Scientist: The target is the core-binding (CB) domain-containing protein from Carnobacterium maltaromaticum, and the binder is a 64-residue minibinder.
Target sequence: MFNNDECVNLYIVYLKTKNLSSKTIVKRKSTLKRYLFFVKRVYINKNQKREYLEYLLLACKKNTVMSYVIDLRNFYDVLINFYDFKLENHFKEINMKTGFRNVEFFYKEEIEKILLDMEQSKNVTMFQRFIFELWLFVKCCG
Starting binder sequence: MSRISPDELVRIIARLARPYSPEDVRQFLREFREAARRSPDGRRRRALRAIARALLEVLRRAAS

Modelled complex:
């Protein structure tokens, strides 16, 4: 079984055979090292994939997250198809059209702050009543 | 530290929206969309759009 560094090295060897620029190879290597630091191993399950995507969506714009997903997809495709690794490519089915809906989340405190900032009336309005009810539900209900 | 998913927002908003007419819910939808459009912060904008999508989902379910 290959360790993380060995898998990265196999991938870099493959990329060099494809005449990619050194700048591109460095970028892809950086993407892999960040990823492997987070998930700890190449053989992941779909929960670990979900957790990493959640992390990326908190830290990065969606276009940047998709760029990382494309790089990771290519990495796993190379391991599976060129090096005959027995594993699943969990990044294969992800695209921009869905917008990562299944992995997005918010902290309750984020939502609470937004709703408080939106509340402005000295007179009760129907919209501000709805805002207050939503804020209260988010604050008090799990 | 509690998290809320978009699916949880749909459930919460569906419950809270029940006493409101579809016209009222459409007004709420417009208000959240406008707030998102004006927001300079990407995290804030995404949260506001998630609330708007939940309101839109309520309207779609009522129309079925």
């Amino acid at each position: 079984m290959f360790n993380n560094d060995e898998c990265v090295n196999l991938y870099i060897v493959y990329l060099k055979t494809k005449n990619l620029s050194s700048k591109t190879i460095v970028k892809r290597k950086s993407t892999l090292k960040r990823y492997l630091f987070f998930v700890k191993r190449v053989y992941i399950n779909k929960n670990q994939k979900r957790e990493y995507l959640e992390y990326l969506l908190l830290a990065c714009k969606k276009n940047t997250v998709m760029s990382y997903v494309i790089d990771l997809r290519n990495f796993y495709d190379v391991l599976i198809n060129f090096y005959d690794f027995k594993l699943e490519n969990h990044f294969k089915e992800i695209n921009m059209k869905t917008g990562f809906r299944n992995v997005e989340f918010f902290y309750k405190e984020e939502i609470e702050k937004i709703l408080l900032d939106m509340e402005q009336s000295k007179n009760v309005t129907m919209f501000q009543r709805f805002i207050f009810e939503l804020w209260l539900f988010v604050k008090c209900c799990g | 530290m509690s998290r809320i998913s978009p699916d949880e927002l749909v459930r919460i908003i569906a419950r809270l929206a029940r006493p409101y007419s579809p016209e009222d819910v459409r007004q709420f939808l417009r208000e959240f969309r406008e707030a998102a459009r004006r927001s300079p912060d990407g995290r804030r904008r995404r949260a506001l759009r998630a609330i708007a999508r939940a309101l839109l989902e309520v309207l779609r379910r009522a129309a079925s």
Both the structures and the verdicts on each substitution are computed at the modelled interface; none of them is a measurement. In the first round the parent is the starting design, and the substitution is Y20L. What does it do?

Colleague: Tyr20 sits in the loop between the binder's first two helices. It packs on the target's Met126 and Phe130 and hydrogen-bonds to the target's Glu133. Y20L comes out behind in the prediction, by a plain margin, and the parent stays as it is. The model gives no trustworthy placement for Leu20, so its contacts can't be read. A likely reason is that leucine is greasy enough for Met126 and Phe130 but has no polar group for Glu133.

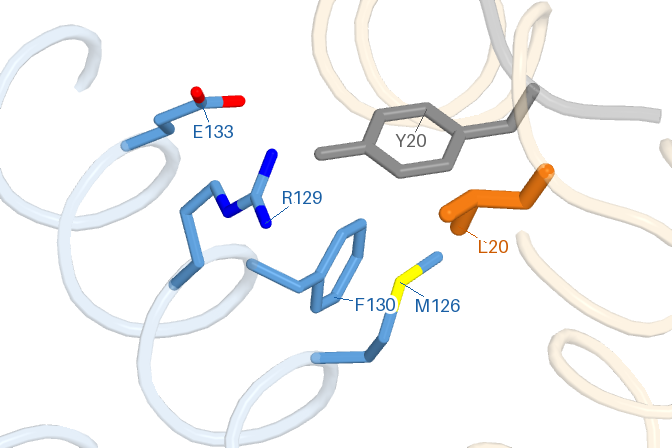
Y20L near the target's Met126, Arg129, Phe130 and Glu133, with the old side chain in gray, the new one in orange and the target's residues in blue. In every panel, a dashed line is a polar contact in that particular model; a bond that most other predictions lack is treated as absent in the text.

Scientist: Next door in the same loop, what about S21P?

Colleague: Ser21 has no lasting contact with the target. The substitution is predicted to be harmless: it ranks level with the parent, which is kept. Pro21 doesn't touch the target either, which probably explains why so little changes.

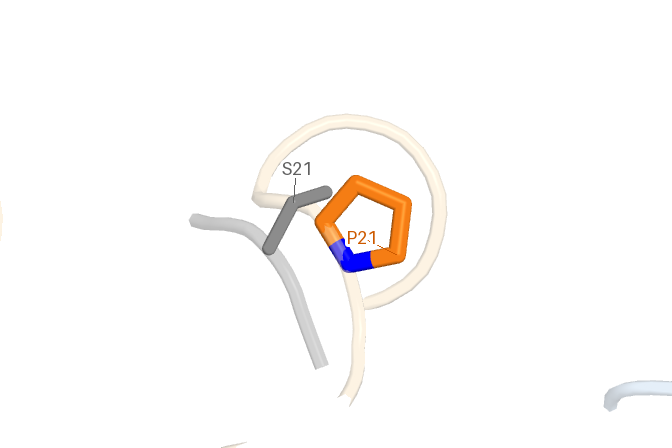
S21P in the binder's loop, with no target residue close enough to be drawn.

Scientist: Round three moves into the second helix with Q27F. What was Gln27 doing?

Colleague: Nothing steady at the interface. Q27F comes out far ahead in the prediction, so it becomes the parent. Phe27 now packs on the target's Val124, Met126 and Phe127, while the binder's Phe32 lets go of Phe127 and Phe130. The likely gain is a large aromatic side chain meeting a hydrophobic patch that glutamine left unused.

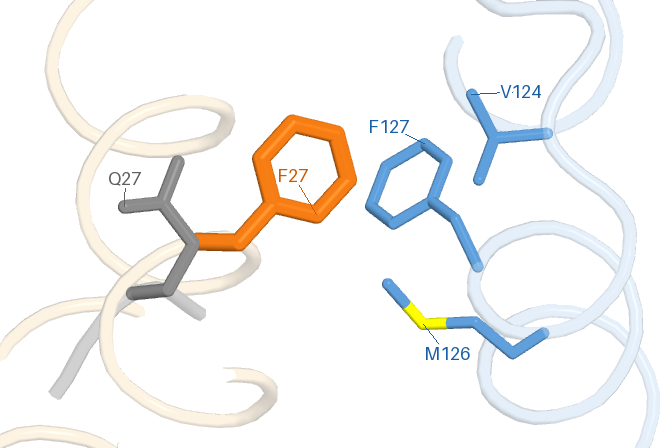
Q27F beside the target's Val124, Met126 and Phe127.

Scientist: With Phe27 in place, take two arginines together: R3D + R43F.

Colleague: Arg3, in the short N-terminal strand, forms a salt bridge with the target's Glu54 and packs on Phe105 and Tyr107. Arg43, in the third helix, packs on Leu58 and pairs with Glu110. The double substitution falls far behind, and the parent is unchanged. Neither new residue gets a dependable placement. Both changes remove a positive charge that faces a target acid, and Asp3 would add a negative one near Glu54, so lost charge pairing is a fair inference. The round can't say which change costs more.

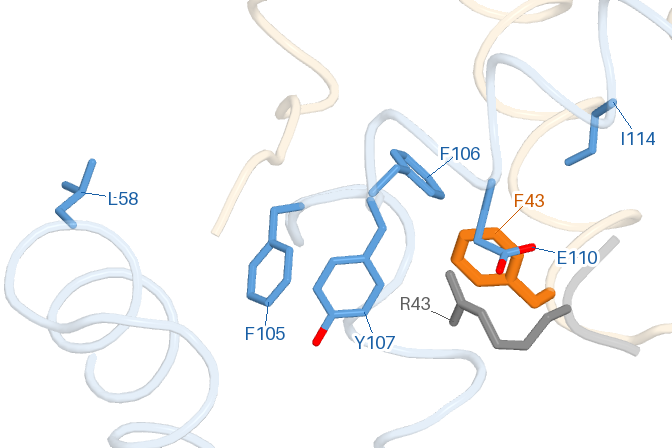
R43F near the target's Leu58, Phe105, Phe106, Tyr107, Glu110 and Ile114.

Scientist: Back to the second helix: F28H?

Colleague: Phe28 packs on the target's Met126, Phe127 and Phe130. Histidine there comes out behind, plainly though not drastically, and the parent stays. His28 touches the same three residues, so the contact list doesn't explain the drop. Histidine's greater polarity among hydrophobic neighbors may be the reason.

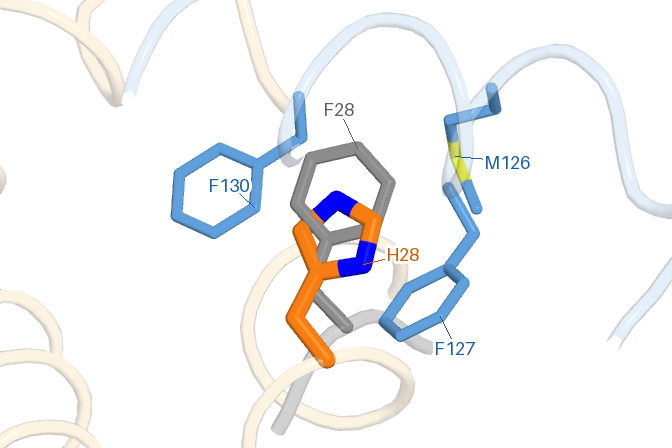
F28H against the target's Met126, Phe127 and Phe130.

Scientist: Now a pair on two helices, E31D + L55F.

Colleague: In this parent, Glu31 on the second helix packs on the target's Lys122 and Phe127 and forms a salt bridge with Lys122. Leu55 on the third helix packs on Phe130. Together the substitutions are predicted to be harmful, by a plain margin, so neither is carried forward. Asp31 and Phe55 both keep their predecessors' contacts. The losses appear elsewhere: Leu9 leaves Phe106, Ile13 leaves Phe130 and Leu16 leaves Glu133. The contacts don't show which substitution is responsible.

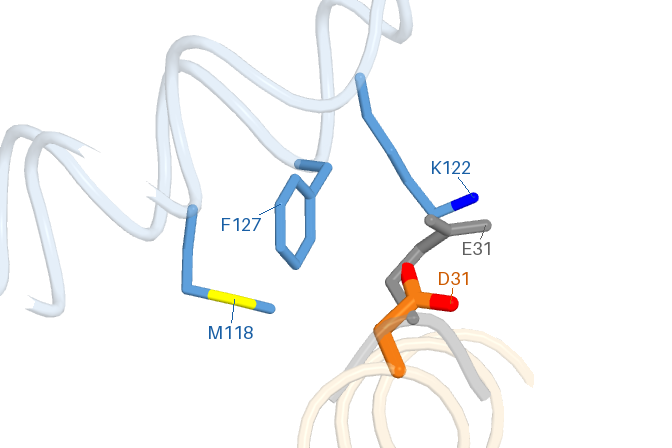
E31D near the target's Met118, Lys122 and Phe127.

Scientist: Two aromatic residues next: M1Y + D24F.

Colleague: Met1, in the N-terminal loop, packs on the target's Tyr107. Asp24, on the second helix, packs on Met126. The pair lands far behind, and the parent holds. Tyr1 finds no steady partner, while Phe24 still rests on Met126. Ile13 also loses Phe130. That is thin evidence for so large a drop, and the two changes can't be separated, so the cause stays open.

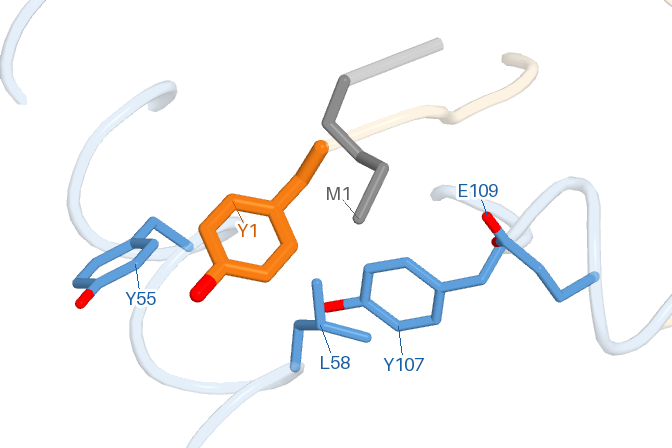
M1Y near the target's Tyr55, Leu58, Tyr107 and Glu109.

Scientist: Round eight returns to the loop tyrosine and adds an arginine: Y20Q + R44N.

Colleague: In the current parent, Tyr20's side chain hydrogen-bonds to the backbone of the target's Phe130 and packs on that residue. Arg44, on the third helix, packs on Ile114 and forms a salt bridge with Asp117. This pair is predicted to be strongly harmful, and the parent remains. Neither replacement has a reliable placement. Glutamine lacks tyrosine's ring and asparagine lacks arginine's charge, so either loss could contribute.

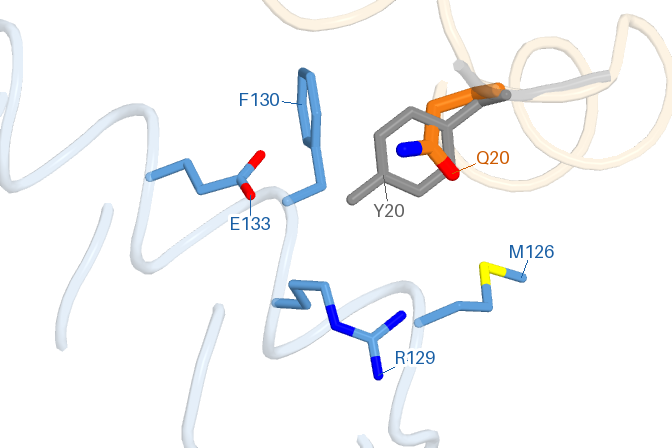
Y20Q laid onto the earlier design's pose, near the target's Met126, Arg129, Phe130 and Glu133.

Scientist: At the start of the first helix, what about P6A?

Colleague: Pro6 packs on the target's Glu104 and Phe106. P6A comes out ahead in the prediction, by a plain margin, and joins Q27F in the parent. Ala6 makes a backbone-to-backbone hydrogen bond with Glu104. Proline's ring limits its backbone's hydrogen bonding, so freeing the backbone is the likely benefit. Around it, contacts shift both ways: Ile4 gains Lys108, for example, while Ile13 loses Phe130.

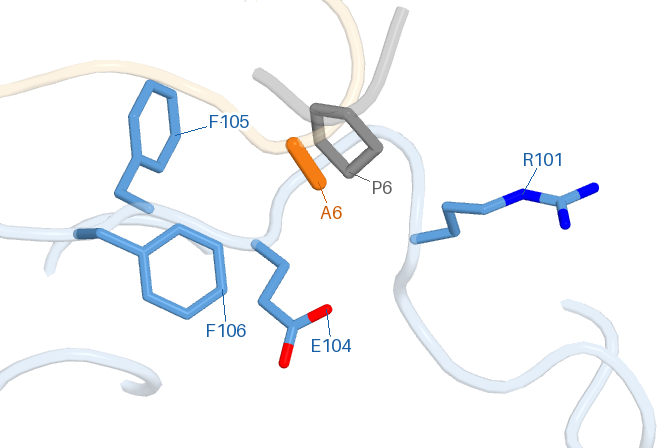
P6A near the target's Arg101, Glu104, Phe105 and Phe106.

Scientist: Then M1S + F28I, on the parent with Phe27 and Ala6.

Colleague: Met1 has no steady contact in this parent. Phe28 still packs on the target's Met126, Phe127 and Phe130. The pair is predicted to be helpful, again by a plain margin, and both substitutions are carried forward. Ser1's backbone now hydrogen-bonds to Lys108, and Ile28 keeps all three of Phe28's contacts. Isoleucine stays hydrophobic, which suits that patch, but the credit can't be divided between the two changes. Tyr20 also regains its packing on Met126 and its hydrogen bond to Glu133.

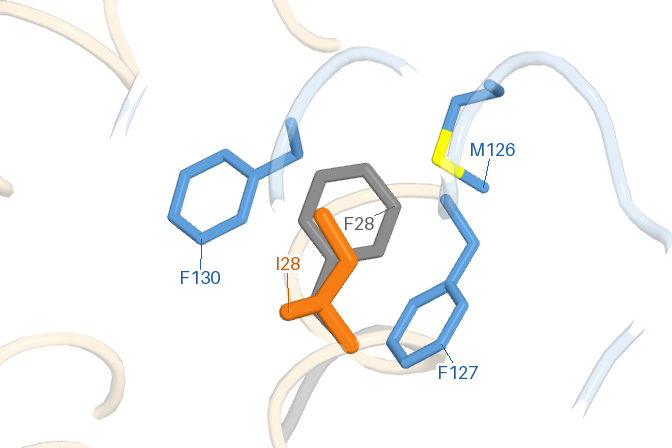
F28I against the target's Met126, Phe127 and Phe130.

Scientist: From that parent, try R15N on the first helix.

Colleague: Arg15 only grazes the target's Phe137. R15N is predicted to be harmless, level with the parent, which is kept. Asn15 has no steady contact, and elsewhere Asp7 loses its salt bridge with Arg101 while Ser5 picks up Phe105. Arg15 had little contact to lose, which probably accounts for the small effect.

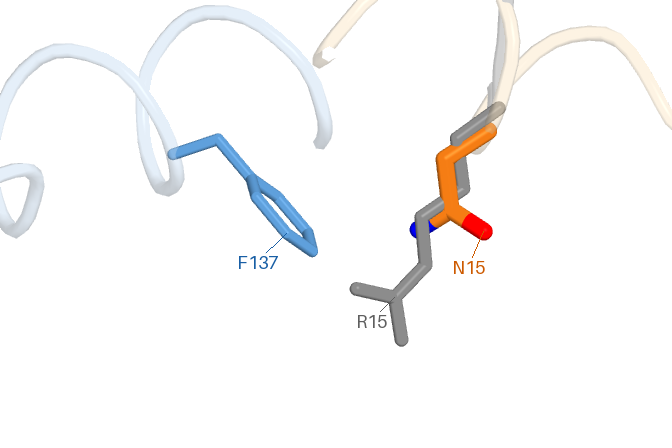
R15N near the target's Phe137.

Scientist: The same position again, with a neighbor one turn or so away: E8Q + R15H.

Colleague: Glu8 packs on the target's Cys141, and Arg15 has its light touch on Phe137. The result is a tie with the parent, which doesn't change. Gln8 loosens its hold on Cys141, His15 packs properly on Phe137, and Tyr20 loses its hydrogen bond to Glu133. Small gains and losses may be cancelling out.

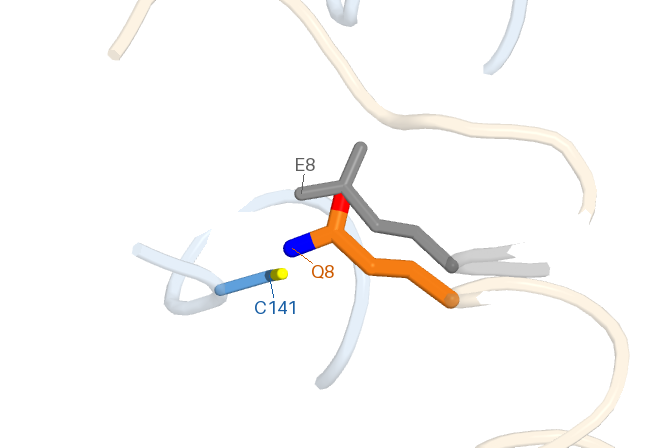
E8Q near the target's Cys141.

Scientist: And R15H + A52I?

Colleague: Ala52, on the third helix, has no steady target contact, and Arg15 is as before. This pair also ranks about even, so the parent stays. His15 packs on Phe137, but Ile52 reaches nothing on the target. Asp7, Tyr20 and Leu55 each lose a contact. At position 52 the added bulk seems to gain nothing because it meets no target surface.

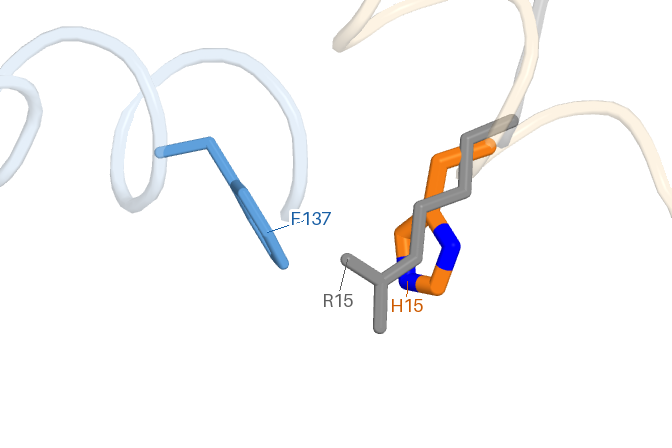
R15H near the target's Phe137.

Scientist: Round fourteen goes to the middle of the first helix: I13W + L16E.

Colleague: Ile13 packs on the target's Phe130 and Leu134. Leu16 packs on Glu133, Leu134 and Phe137. The double substitution comes out far behind, and the parent is untouched. The model can't place either new side chain with confidence. Glu16 would bring a negative charge to a largely hydrophobic site that also holds the target's own Glu133, a plausible source of trouble, though Trp13 may share the blame.

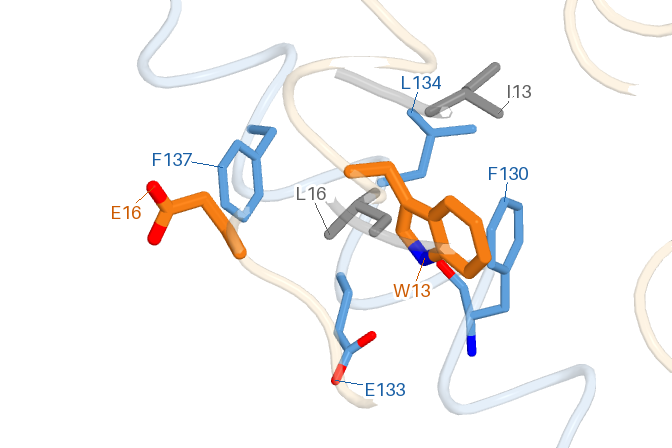
I13W and L16E laid onto the earlier design's pose, near the target's Phe130, Glu133, Leu134 and Phe137.

Scientist: What if Glu31 loses its charge, with E31Q?

Colleague: In this parent Glu31 packs on the target's Lys122 and Phe127, without the earlier salt bridge. E31Q is predicted to be harmless, and the parent stands. Gln31 packs on the same two residues. With no salt bridge there to lose, swapping the charge for a neutral side chain of similar size probably matters little.

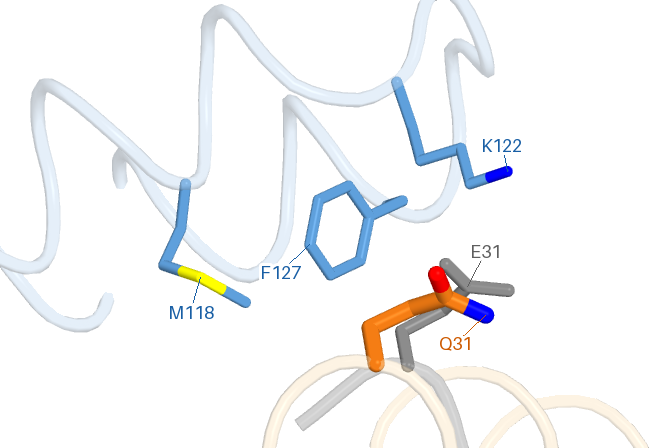
E31Q near the target's Met118, Lys122 and Phe127.

Scientist: Ile13 once more, this time alone and smaller: I13V.

Colleague: Ile13 packs on Phe130 and Leu134, as before. The prediction puts I13V level with the parent, which is retained. Val13 keeps Leu134 but lets go of Phe130. Valine is slightly smaller yet still hydrophobic, which may be why the change is tolerated. Several contacts elsewhere shift as well, mostly losses.

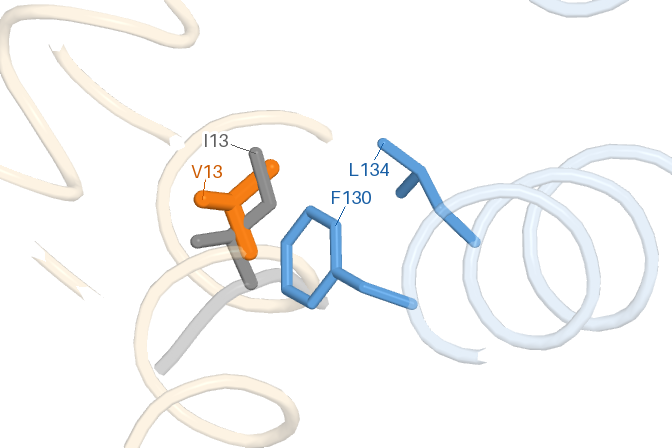
I13V near the target's Phe130 and Leu134.

Scientist: R15H has only appeared with partners. What does it do by itself?

Colleague: Arg15 starts from the same faint touch on Phe137. Alone, R15H makes no real difference to the ranking, and the parent is kept. His15 does pack on Phe137, so the extra contact isn't enough to move the prediction. One modest contact at the edge may simply count for little.

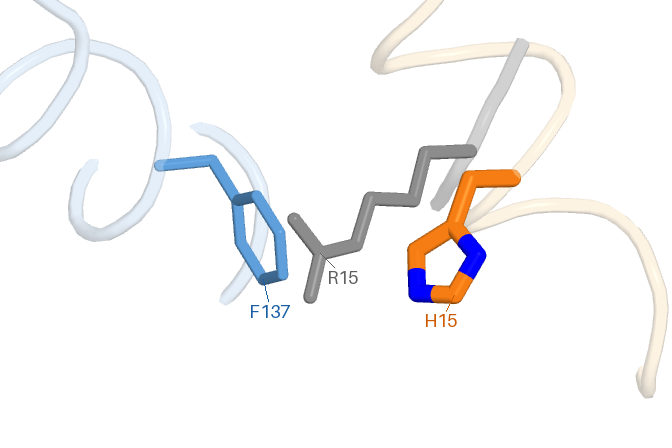
R15H on its own, near the target's Phe137.

Scientist: Also on the first helix, V10Y?

Colleague: Val10 makes only slight contact with the target's Arg101. V10Y is another neutral result, and the parent stays. Tyr10 has no steady contact with the target, so the larger aromatic side chain appears to find nothing to pack on.

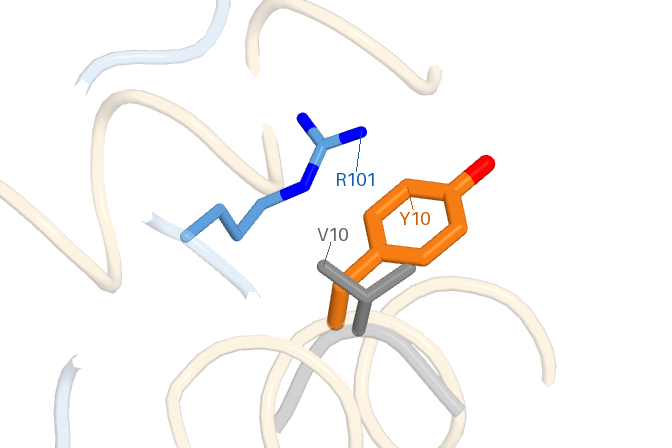
V10Y near the target's Arg101.

Scientist: And R3H, back in the N-terminal strand?

Colleague: Arg3 forms its salt bridge with Glu54 and packs on Phe105 and Tyr107. R3H is predicted to be harmless, so the parent is unchanged. His3 gives up the salt bridge and Tyr107, keeps Phe105 and adds Leu58. That new packing may offset the lost charge pair. Asp7 also loses its salt bridge with Arg101, yet the ranking holds.

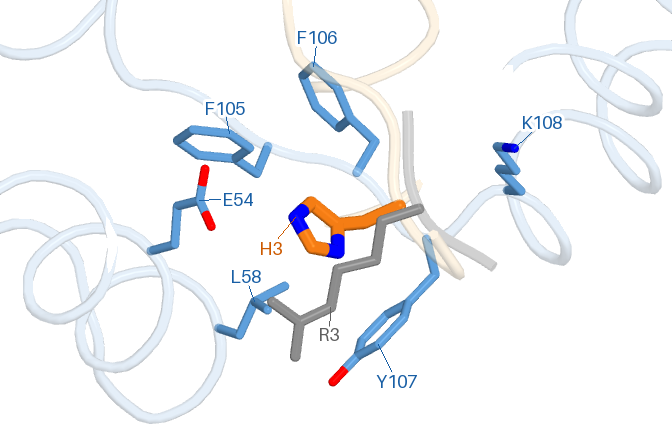
R3H near the target's Glu54, Leu58, Phe105, Phe106, Tyr107 and Lys108.

Scientist: So which design stands at the end?

Colleague: The parent from round ten, which carries Q27F, P6A, M1S and F28I. It is predicted to be far ahead of the starting design, with a confidently modelled interface.
Final binder sequence: SSRISADELVRIIARLARPYSPEDVRFILREFREAARRSPDGRRRRALRAIARALLEVLRRAAS

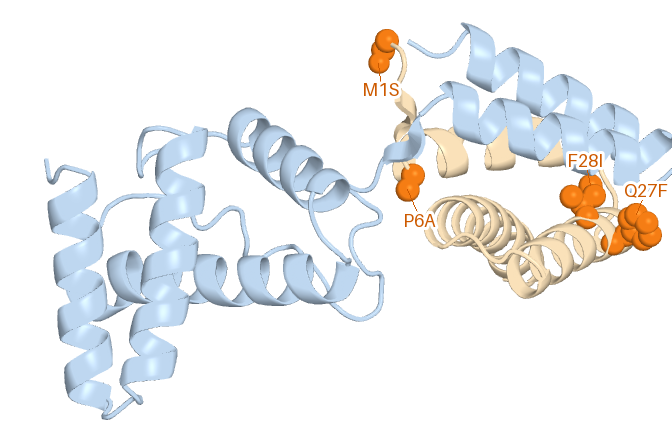
The whole final complex, with the target in pale blue, the binder in pale orange, and the side chains that differ from the start shown as orange spheres.

Scientist: What does this target want from a binder, then?

Colleague: Above all, the predictions favor hydrophobic side chains on the second helix, facing the target's Val124, Met126, Phe127 and Phe130. Phe27 has the clearest support, since it was tested alone and gave a large gain. Position 28 should stay hydrophobic: histidine falls behind, while isoleucine does well, though only alongside M1S.

On the first helix, Ile13 and Leu16 cover Phe130, Leu134 and Phe137. Valine is tolerated at 13. Tryptophan there and glutamate at 16 fail as a pair, so avoid that combination without blaming either one. Leu9 and Ile12 add hydrophobic contacts to Phe106 and Phe137, but they were never varied.

In the loop, keep Tyr20, which offers both a ring and a polar group. Leucine alone falls behind, and so does glutamine when paired with R44N. At position 6, alanine beats proline, probably because its backbone can bond to Glu104.

Arginines suit the target's acidic spots: Arg43 faces Glu110, Arg44 faces Asp117, and Arg46 and Arg53 face Glu104. Changes at 43 and 44 were tried only in losing pairs, so their separate weight is uncertain, and 46 and 53 were not tested. Arg3 pairs with Glu54, but histidine also serves, so its charge isn't essential. Aspartate there remains a poor bet.

Finally, expect little from positions 10, 15, 21 and 52, where every substitution tried leaves the prediction about level. Extra bulk is favored only where it meets a hydrophobic part of the target.